The target was ribosome-binding factor A from Alphaproteobacteria, or a domain of it: MKRNIKEPSSRQLKVGENLRKAISFLLQNHSFHNPIIDKSSILVSEVKISPDLSNASVYISTLGGLNNSQELIYALNNSFKPLKGPLTRELKLRRAPNLTFMLDDSFERQVYIDNLIENAKK

The starting antibody Fv, with VH and VL each numbered sequentially, was: VH: QVQLQQSGAELARPGASVKLSCKASGYTFTTYDMNWVKQRTGQGLEWIGEINPRFGIIYYNEKFKGKATLTADKSSSTAYMQLSSLTSEDSAVYFCTRPGELDRKHRGGFGYWGQGTLVTVSA VL: QAVVTQESALTTSPGETVTLTCRSSTGAVTDGNLANWVQEKPDHLFTGLIGGTNRRLPGVPARFSGSLIGDKAALTITGAQTEDEAIYFCALQLGDDWVFGGGTKLTVL

In silico complex, binder last:
Amino acid sequence: MKRNIKEPSSRQLKVGENLRKAISFLLQNHSFHNPIIDKSSILVSEVKISPDLSNASVYISTLGGLNNSQELIYALNNSFKPLKGPLTRELKLRRAPNLTFMLDDSFERQVYIDNLIENAKK
Amino acid sequence: QVQLQQSGAELARPGASVKLSCKASGYTFTTYDMNWVKQRTGQGLEWIGEINPRFGIIYYNEKFKGKATLTADKSSSTAYMQLSSLTSEDSAVYFCTRPGELDRKHRGGFGYWGQGTLVTVSA
Amino acid sequence: QAVVTQESALTTSPGETVTLTCRSSTGAVTDGNLANWVQEKPDHLFTGLIGGTNRRLPGVPARFSGSLIGDKAALTITGAQTEDEAIYFCALQLGDDWVFGGGTKLTVL
């Protein structure tokens, strides 16, 4: 098994959180000129960045669940591709990380866990 | 109160450049995209482009690429549009305009408008 | 290239209900086109009325409403008033661009 379970460095956590805030700001306030994105209510739960700070996984969810999520993920990846430069400059990063948007199933997992707990009480 | 105060009228010769300003007040300037719109006399409205003042992200109408250059100065809460290589076709009133109040599902638009800046290009 | 089409002129009377429409050459207008309605009064006084198809901006009178009707965006003025005499533009986000309609001149007699 090749999975690395080592915890992220302090620098990875800081860059990840700064990216999460900046991406969240854009998704809340900016028109992407893409109706799939612009009509969606998108939440960024986490940004995980690689140890060399070159790749960032952006975890998102939508209000009302994960319906039609593959089309949204495709649109987000395309729309953010040209935004690497602006994001890097505003955050004062040395190099632009590649952004990959992914679905976050944490809400569904939490609801599942909460239902198990509630059913155990019956 | 949201206010967008635009710079005064411009008179220019063909081939010159002008830089128009749009000073925002009554809201946090970096929160909203700023749009620019052209209106020629007796004609409709044309969208020129949009700038995000925080990140400097810009979308241009293809018709205005190379003609218009959008910038923003966060410290003065002012958006700018430079028009280059002016011709008589650039004679118009130009507006800055900001979206209405944000909705997670309804970003963008033309809610609040400046008073307009007349640009006249004559030989 | 996309074209947004509006009625060139409409006439109504005080108290009447009037509906302005906004059609896209690229297909049916949907919520994803973010229809905006803007009022122009004399000397280039522009006021946003509606964004996101049906979201009335703060301070806009309740008689103004936005909707989708068939394949078009629509602005309905329920109980038109003399001060509603103006030019009304719609704007649609179509692909990468915002595209304005030619405007409807509303006369209130």

All structures and binding outcomes were predicted in silico, and none was measured.

Following VH T31V and VH I57A in step 1, the Fv was predicted to bind far less tightly. In the starting design, VH Ile57 of CDR-H2 lay against target His30, Leu83 and Pro86, whereas VH Thr31 of CDR-H1 only grazed target Phe25 and Asn29. The variant could not be placed reliably on the target. Loss of hydrophobic bulk at position 57 was a plausible cause, although the substitutions were not separated. The starting design remained the parent.

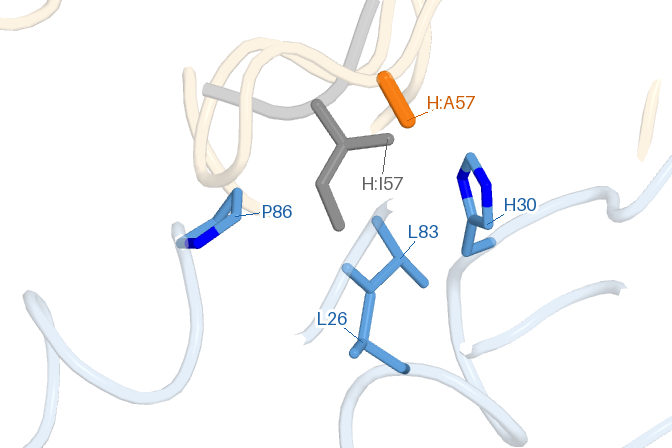
VH I57A is shown with target Leu26, His30, Leu83 and Pro86, with the old side chain in gray, the new one in orange and target residues in blue. In every panel, a dashed line is a polar contact in that particular model; only those that persist from model to model count as bonds in the text.

In step 2, predicted affinity after VH H106S and VL L34F stood above that of the parent. VH His106 (CDR-H3) and VL Leu34 (CDR-L1) had each only brushed target Asp38. The serine made no lasting contact, but the phenylalanine rested against target Pro35, Asp38 and Lys39. VH Arg107 also gained target Ser31, while losing its packing with target Leu27 and His30 and its hydrogen bond to the latter's backbone. The broad aromatic ring may have supplied the gain, though the serine could have contributed. Both substitutions were carried forward.

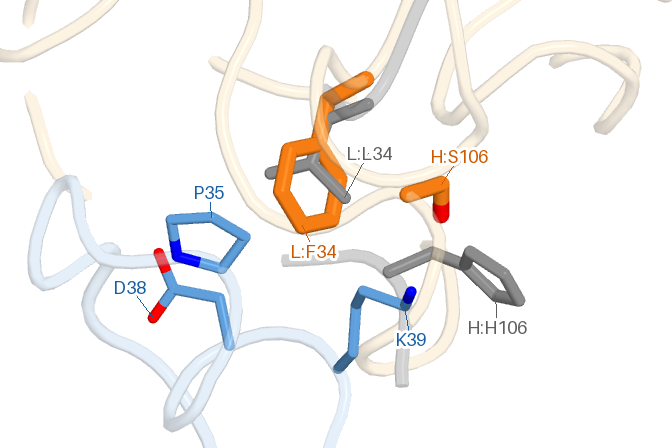
VL L34F and VH H106S are shown with target Pro35, Asp38 and Lys39.

The computed consequence of VL F34W and VL G95T, in step 3, was weakened binding. The tryptophan kept target Asp38 but lost Pro35 and Lys39, and VL residue 95 in CDR-L3 stayed at the fringe of target His33. VH Asp33 lost its hydrogen bond to the target Ser31 backbone, although VH Arg107 gained contact with target Asp38 and VL Gln93 a hydrogen bond to target His33. The larger indole may have fitted poorly, but an effect of the threonine was not excluded. Neither was kept.

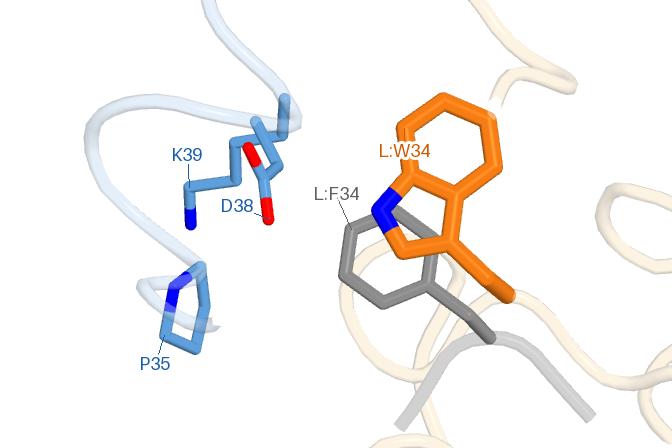
VL F34W is shown with target Pro35, Asp38 and Lys39.

With VL Q93F, in step 4, modelled binding suffered. This CDR-L3 glutamine had hydrogen-bonded to target Ser31 and leaned on target His33. Phenylalanine retained His33 and reached target Pro35, but could not form the hydrogen bond. Meanwhile VL Phe34 lost target Pro35 and VH Arg107 lost target Ser31, suggesting that the new ring displaced existing contacts. The parent was retained.

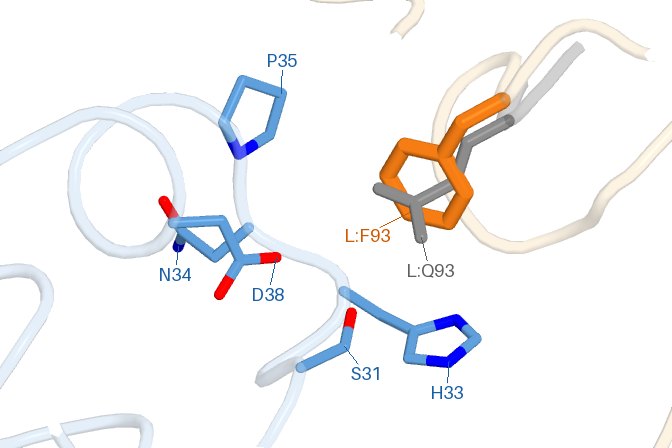
VL Q93F is shown with target Ser31, His33, Asn34, Pro35 and Asp38.

The step 5 variant, VH R54D with VL Q93F, showed a large loss in predicted affinity and was discarded. In the parent, VH Arg54 of CDR-H2 lay against target Phe25 and formed a salt bridge with target Glu90. No dependable arrangement of the variant complex emerged. Because VL Q93F alone had cost less, the further loss pointed to the aspartate, which would put a negative charge near that glutamate.

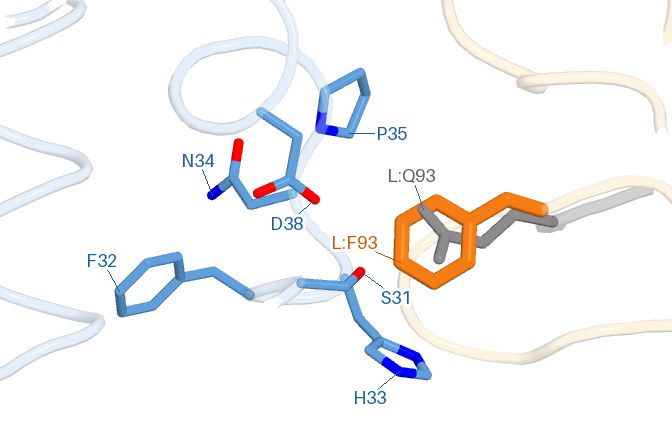
VL Q93F is shown with target Ser31 to Pro35 and Asp38, with the variant superimposed on the parent's pose.

Following VH R107K in step 6, the Fv was expected to bind more tightly. The CDR-H3 arginine had hydrogen-bonded to the target Gln28 backbone and contacted target Ser31. Lysine instead bonded to the target Leu27 backbone and lay against target Asp38. Its compact charged tip may have suited the space between that backbone and the acidic side chain, although no salt bridge was seen. This variant became the parent.

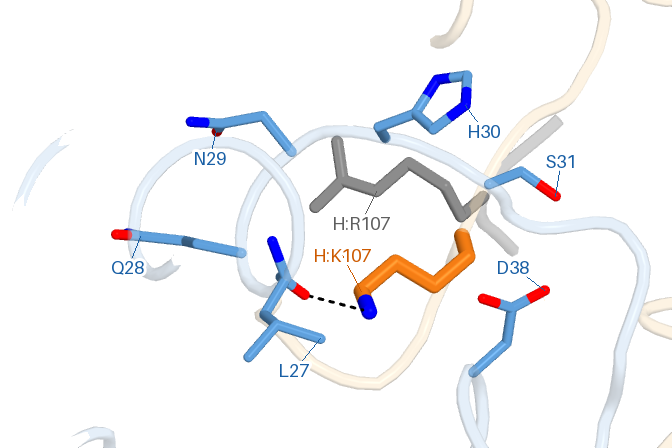
VH R107K is shown with target Leu27 to Ser31 and Asp38.

In step 7, computed affinity after VL R55K stood about level with that of the parent. Neither side chain at this CDR-L2 position engaged the target consistently, and the positive charge was conserved, which probably explained the indifference. The substitution was not adopted.

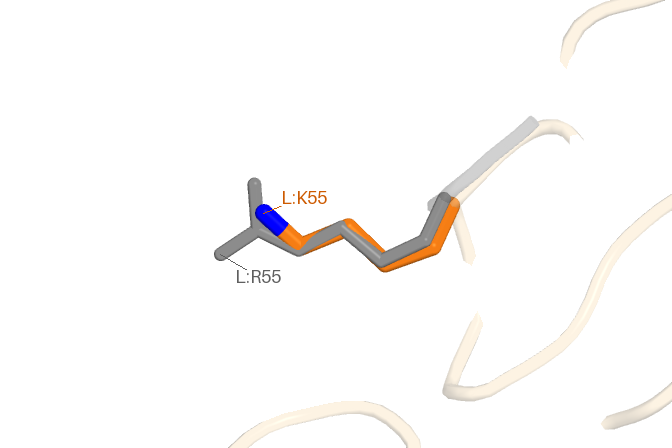
VL R55K is shown, with no target residue near enough to be drawn.

The predicted consequence of VH Y59G, in step 8, was weakened binding. The CDR-H2 tyrosine had spanned target His30, Phe32 and His33, and glycine kept none of these contacts. A new contact between VH Lys107 and target Gln28 apparently did not make up for the missing ring, and glycine may also have loosened the backbone. The tyrosine was retained.

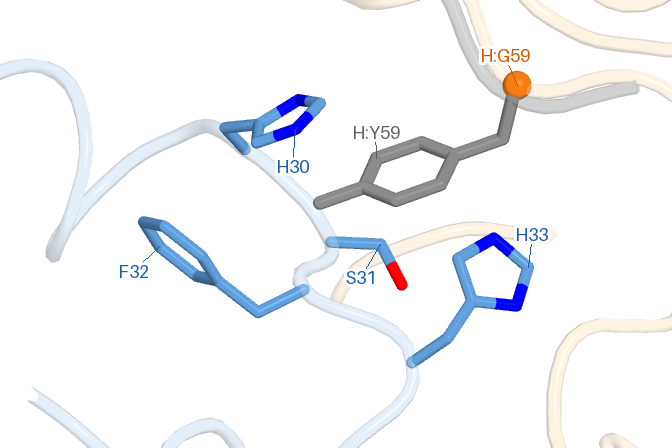
VH Y59G is shown with target His30, Ser31, Phe32 and His33.

With VH R54Y and VL F34N, in step 9, modelled binding suffered greatly. The tyrosine still met target Phe25 and Glu90 but offered no salt bridge, and the small, polar asparagine gave up target Pro35, Asp38 and Lys39. VH Phe55 lost target Pro86 and VH Ile57 lost target His30, while VH Lys105 and VH Lys107 gained contacts with target Lys39 and Ser31, respectively. Either substitution could have driven the decline, and both were dropped.

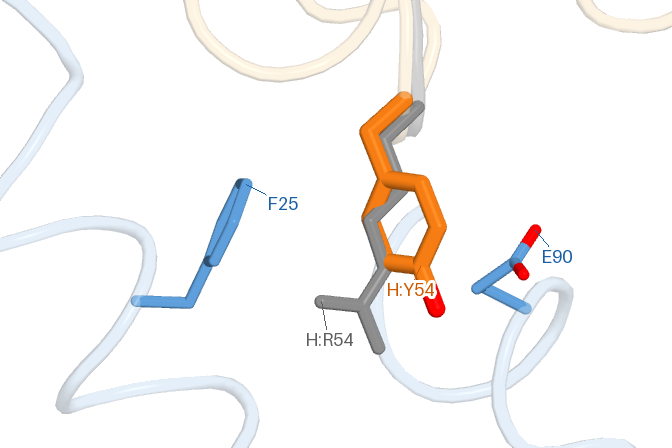
VH R54Y is shown with target Phe25 and Glu90.

The step 10 variant, VH I57Y with VL Q93L, showed a loss in predicted affinity. VH Ile57 had nestled among target Leu26, His30, Leu83 and Pro86, whereas tyrosine reached only Pro82 and Leu83, as though too long for the site. VL Leu93 kept target His33 but lacked the hydrogen bond to target Ser31. The two effects were not resolved, and the parent was unchanged.

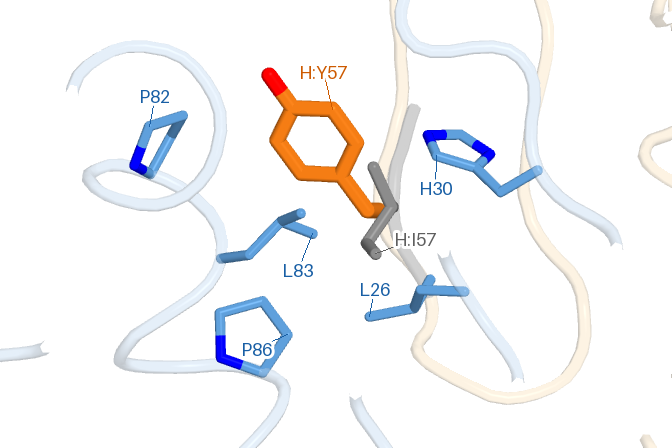
VH I57Y is shown with target Leu26, His30, Pro82, Leu83 and Pro86.

Following VH R104Q in step 11, the Fv was predicted to bind about as tightly as the parent. This CDR-H3 residue went from skimming target Gln28 to resting against it. VH Lys107 also gained contacts with target Asn29 and His30, including a hydrogen bond to the latter's backbone. The added contacts brought no evident benefit, and the arginine was kept.

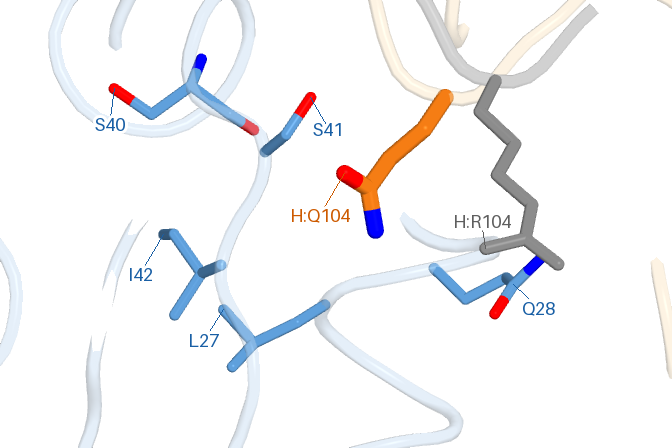
VH R104Q is shown with target Leu27, Gln28, Ser40, Ser41 and Ile42.

In step 12, computed affinity after VL Q93L and VL D96K stood above that of the parent. The leucine again kept target His33 and lost the bond to target Ser31, while VL residue 96, also in CDR-L3, preserved its main-chain hydrogen bond to target His33. The contacts thus did not explain the gain. The charge reversal may have suited the surface around target Asp38, but neither substitution was tested alone. Both were carried forward.

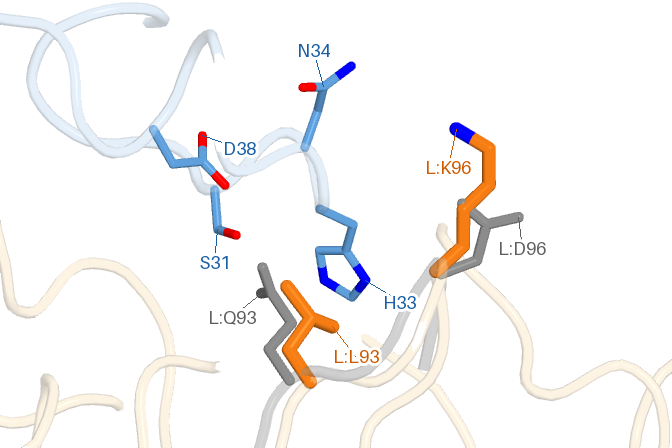
VL Q93L and VL D96K are shown with target Ser31, His33, Asn34 and Asp38.

The predicted consequence of VH T31Q, in step 13, was essentially preserved binding. Like threonine, the longer glutamine made only glancing contact with target Phe25 and Asn29, consistent with a position on the rim of the interface. It was not adopted.

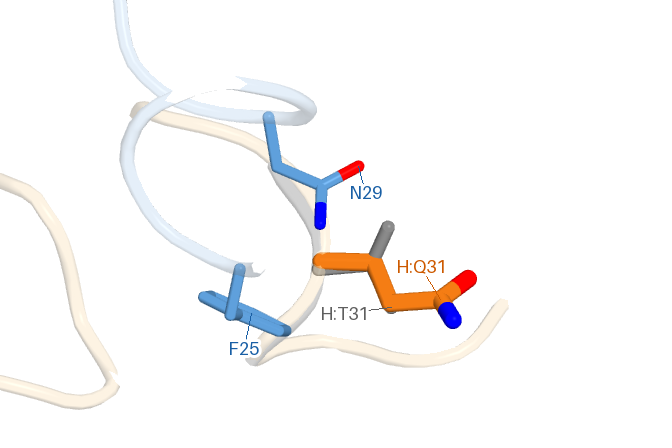
VH T31Q is shown with target Phe25 and Asn29.

With VH F55Y and VL F34Y, in step 14, modelled binding suffered greatly. VH Phe55 of CDR-H2 had sat among target Ala22, Phe25, Leu26, Pro86, Leu87 and Glu90, and tyrosine kept all but Pro86. VL Tyr34 held target Pro35 and Lys39 but lost Asp38, while VH Tyr59 gained a hydrogen bond to target His30. These shifts were modest for so large a decline. Burying a hydroxyl in the mostly nonpolar site around VH residue 55 was one possible cause, though it was not isolated. The pair was rejected.

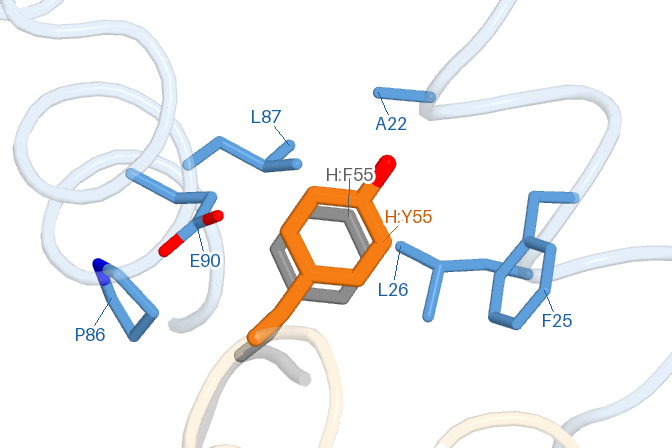
VH F55Y is shown with target Ala22, Phe25, Leu26, Pro86, Leu87 and Glu90.

The step 15 variant, VL F34M, showed no appreciable change in predicted affinity. Methionine kept target Lys39 but not Pro35 or Asp38, and VL Asp31 formed a new salt bridge with that lysine. The ion pair may have offset the reduced packing, so a ring did not appear essential here. The phenylalanine stayed.

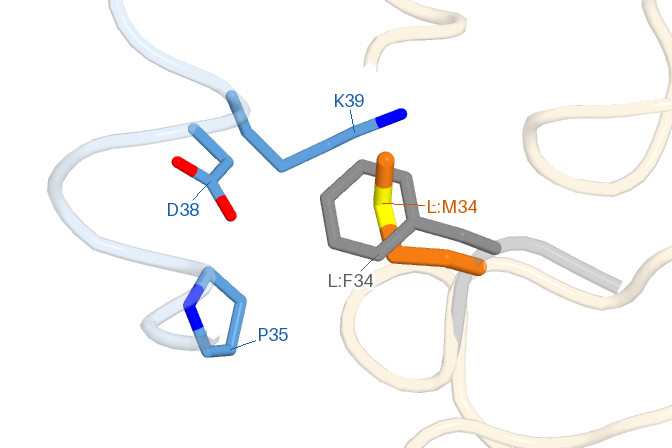
VL F34M is shown with target Pro35, Asp38 and Lys39.

Following VH D33P and VH Y59W in step 16, the Fv was expected to bind far less tightly. VH Asp33 of CDR-H1 had hydrogen-bonded to target His30 and the Ser31 backbone, whereas proline scarcely reached target Asn29. The tryptophan bonded to that backbone and kept target Phe32 and His33, but lost His30. VH Ile57 also lost target Leu26. Releasing target His30 at both positions plausibly contributed, and proline may have distorted the loop. Neither substitution was kept.

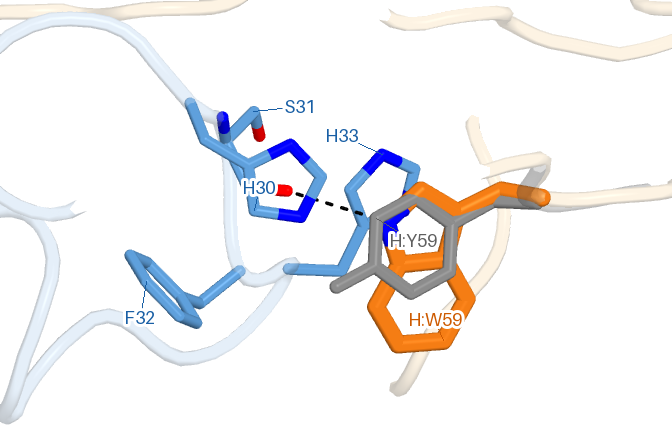
VH Y59W is shown with target His30, Ser31, Phe32 and His33.

The best design came from step 12 and was predicted to bind far better than the starting Fv. It carried VH H106S and R107K together with VL L34F, Q93L and D96K.

Its sequence was: VH: QVQLQQSGAELARPGASVKLSCKASGYTFTTYDMNWVKQRTGQGLEWIGEINPRFGIIYYNEKFKGKATLTADKSSSTAYMQLSSLTSEDSAVYFCTRPGELDRKSKGGFGYWGQGTLVTVSA VL: QAVVTQESALTTSPGETVTLTCRSSTGAVTDGNFANWVQEKPDHLFTGLIGGTNRRLPGVPARFSGSLIGDKAALTITGAQTEDEAIYFCALLLGKDWVFGGGTKLTVL

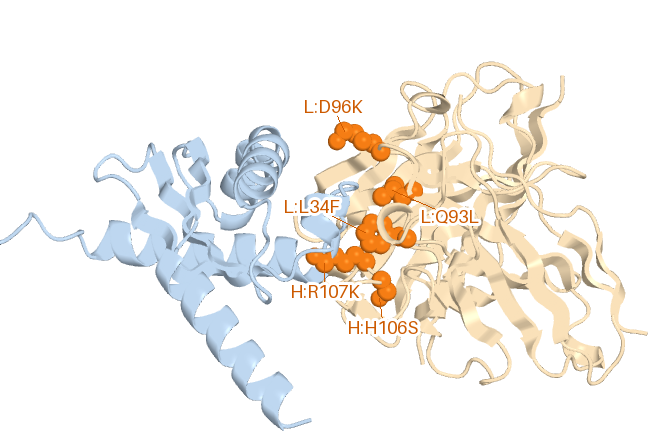
The whole final complex is shown with the target in pale blue, the Fv in pale orange and the side chains that differ from the start as orange spheres.

Overall, the predictions favored a binder that covered the target's nonpolar helical surface and gripped its His30 to His33 loop. On the helices, they favored a nonpolar ring at VH 55, a branched aliphatic side chain at VH 57 and a positive charge at VH 54, which joined VH Lys74 in pairing with target Glu90. The loop was held by hydrogen bonds from VH Asp33 and the ring of VH Tyr59, supported by the unvaried VH Trp47 and VH Glu50, with VL Leu93 and VL Lys96 favored as a pair. Near target Asp38 and Lys39, the predictions preferred lysine to arginine at VH 107 and accepted phenylalanine or methionine at VL 34. The substitutions tested singly at VH 31, VH 104 and VL 55 made little difference.

The predictions disfavored an acid at VH 54, glycine at VH 59 and phenylalanine at VL 93. On the weaker evidence of paired substitutions, they also argued against tyrosine at VH 54 or 55, alanine or tyrosine at VH 57, proline at VH 33 with tryptophan at VH 59, and tryptophan, asparagine or tyrosine at VL 34.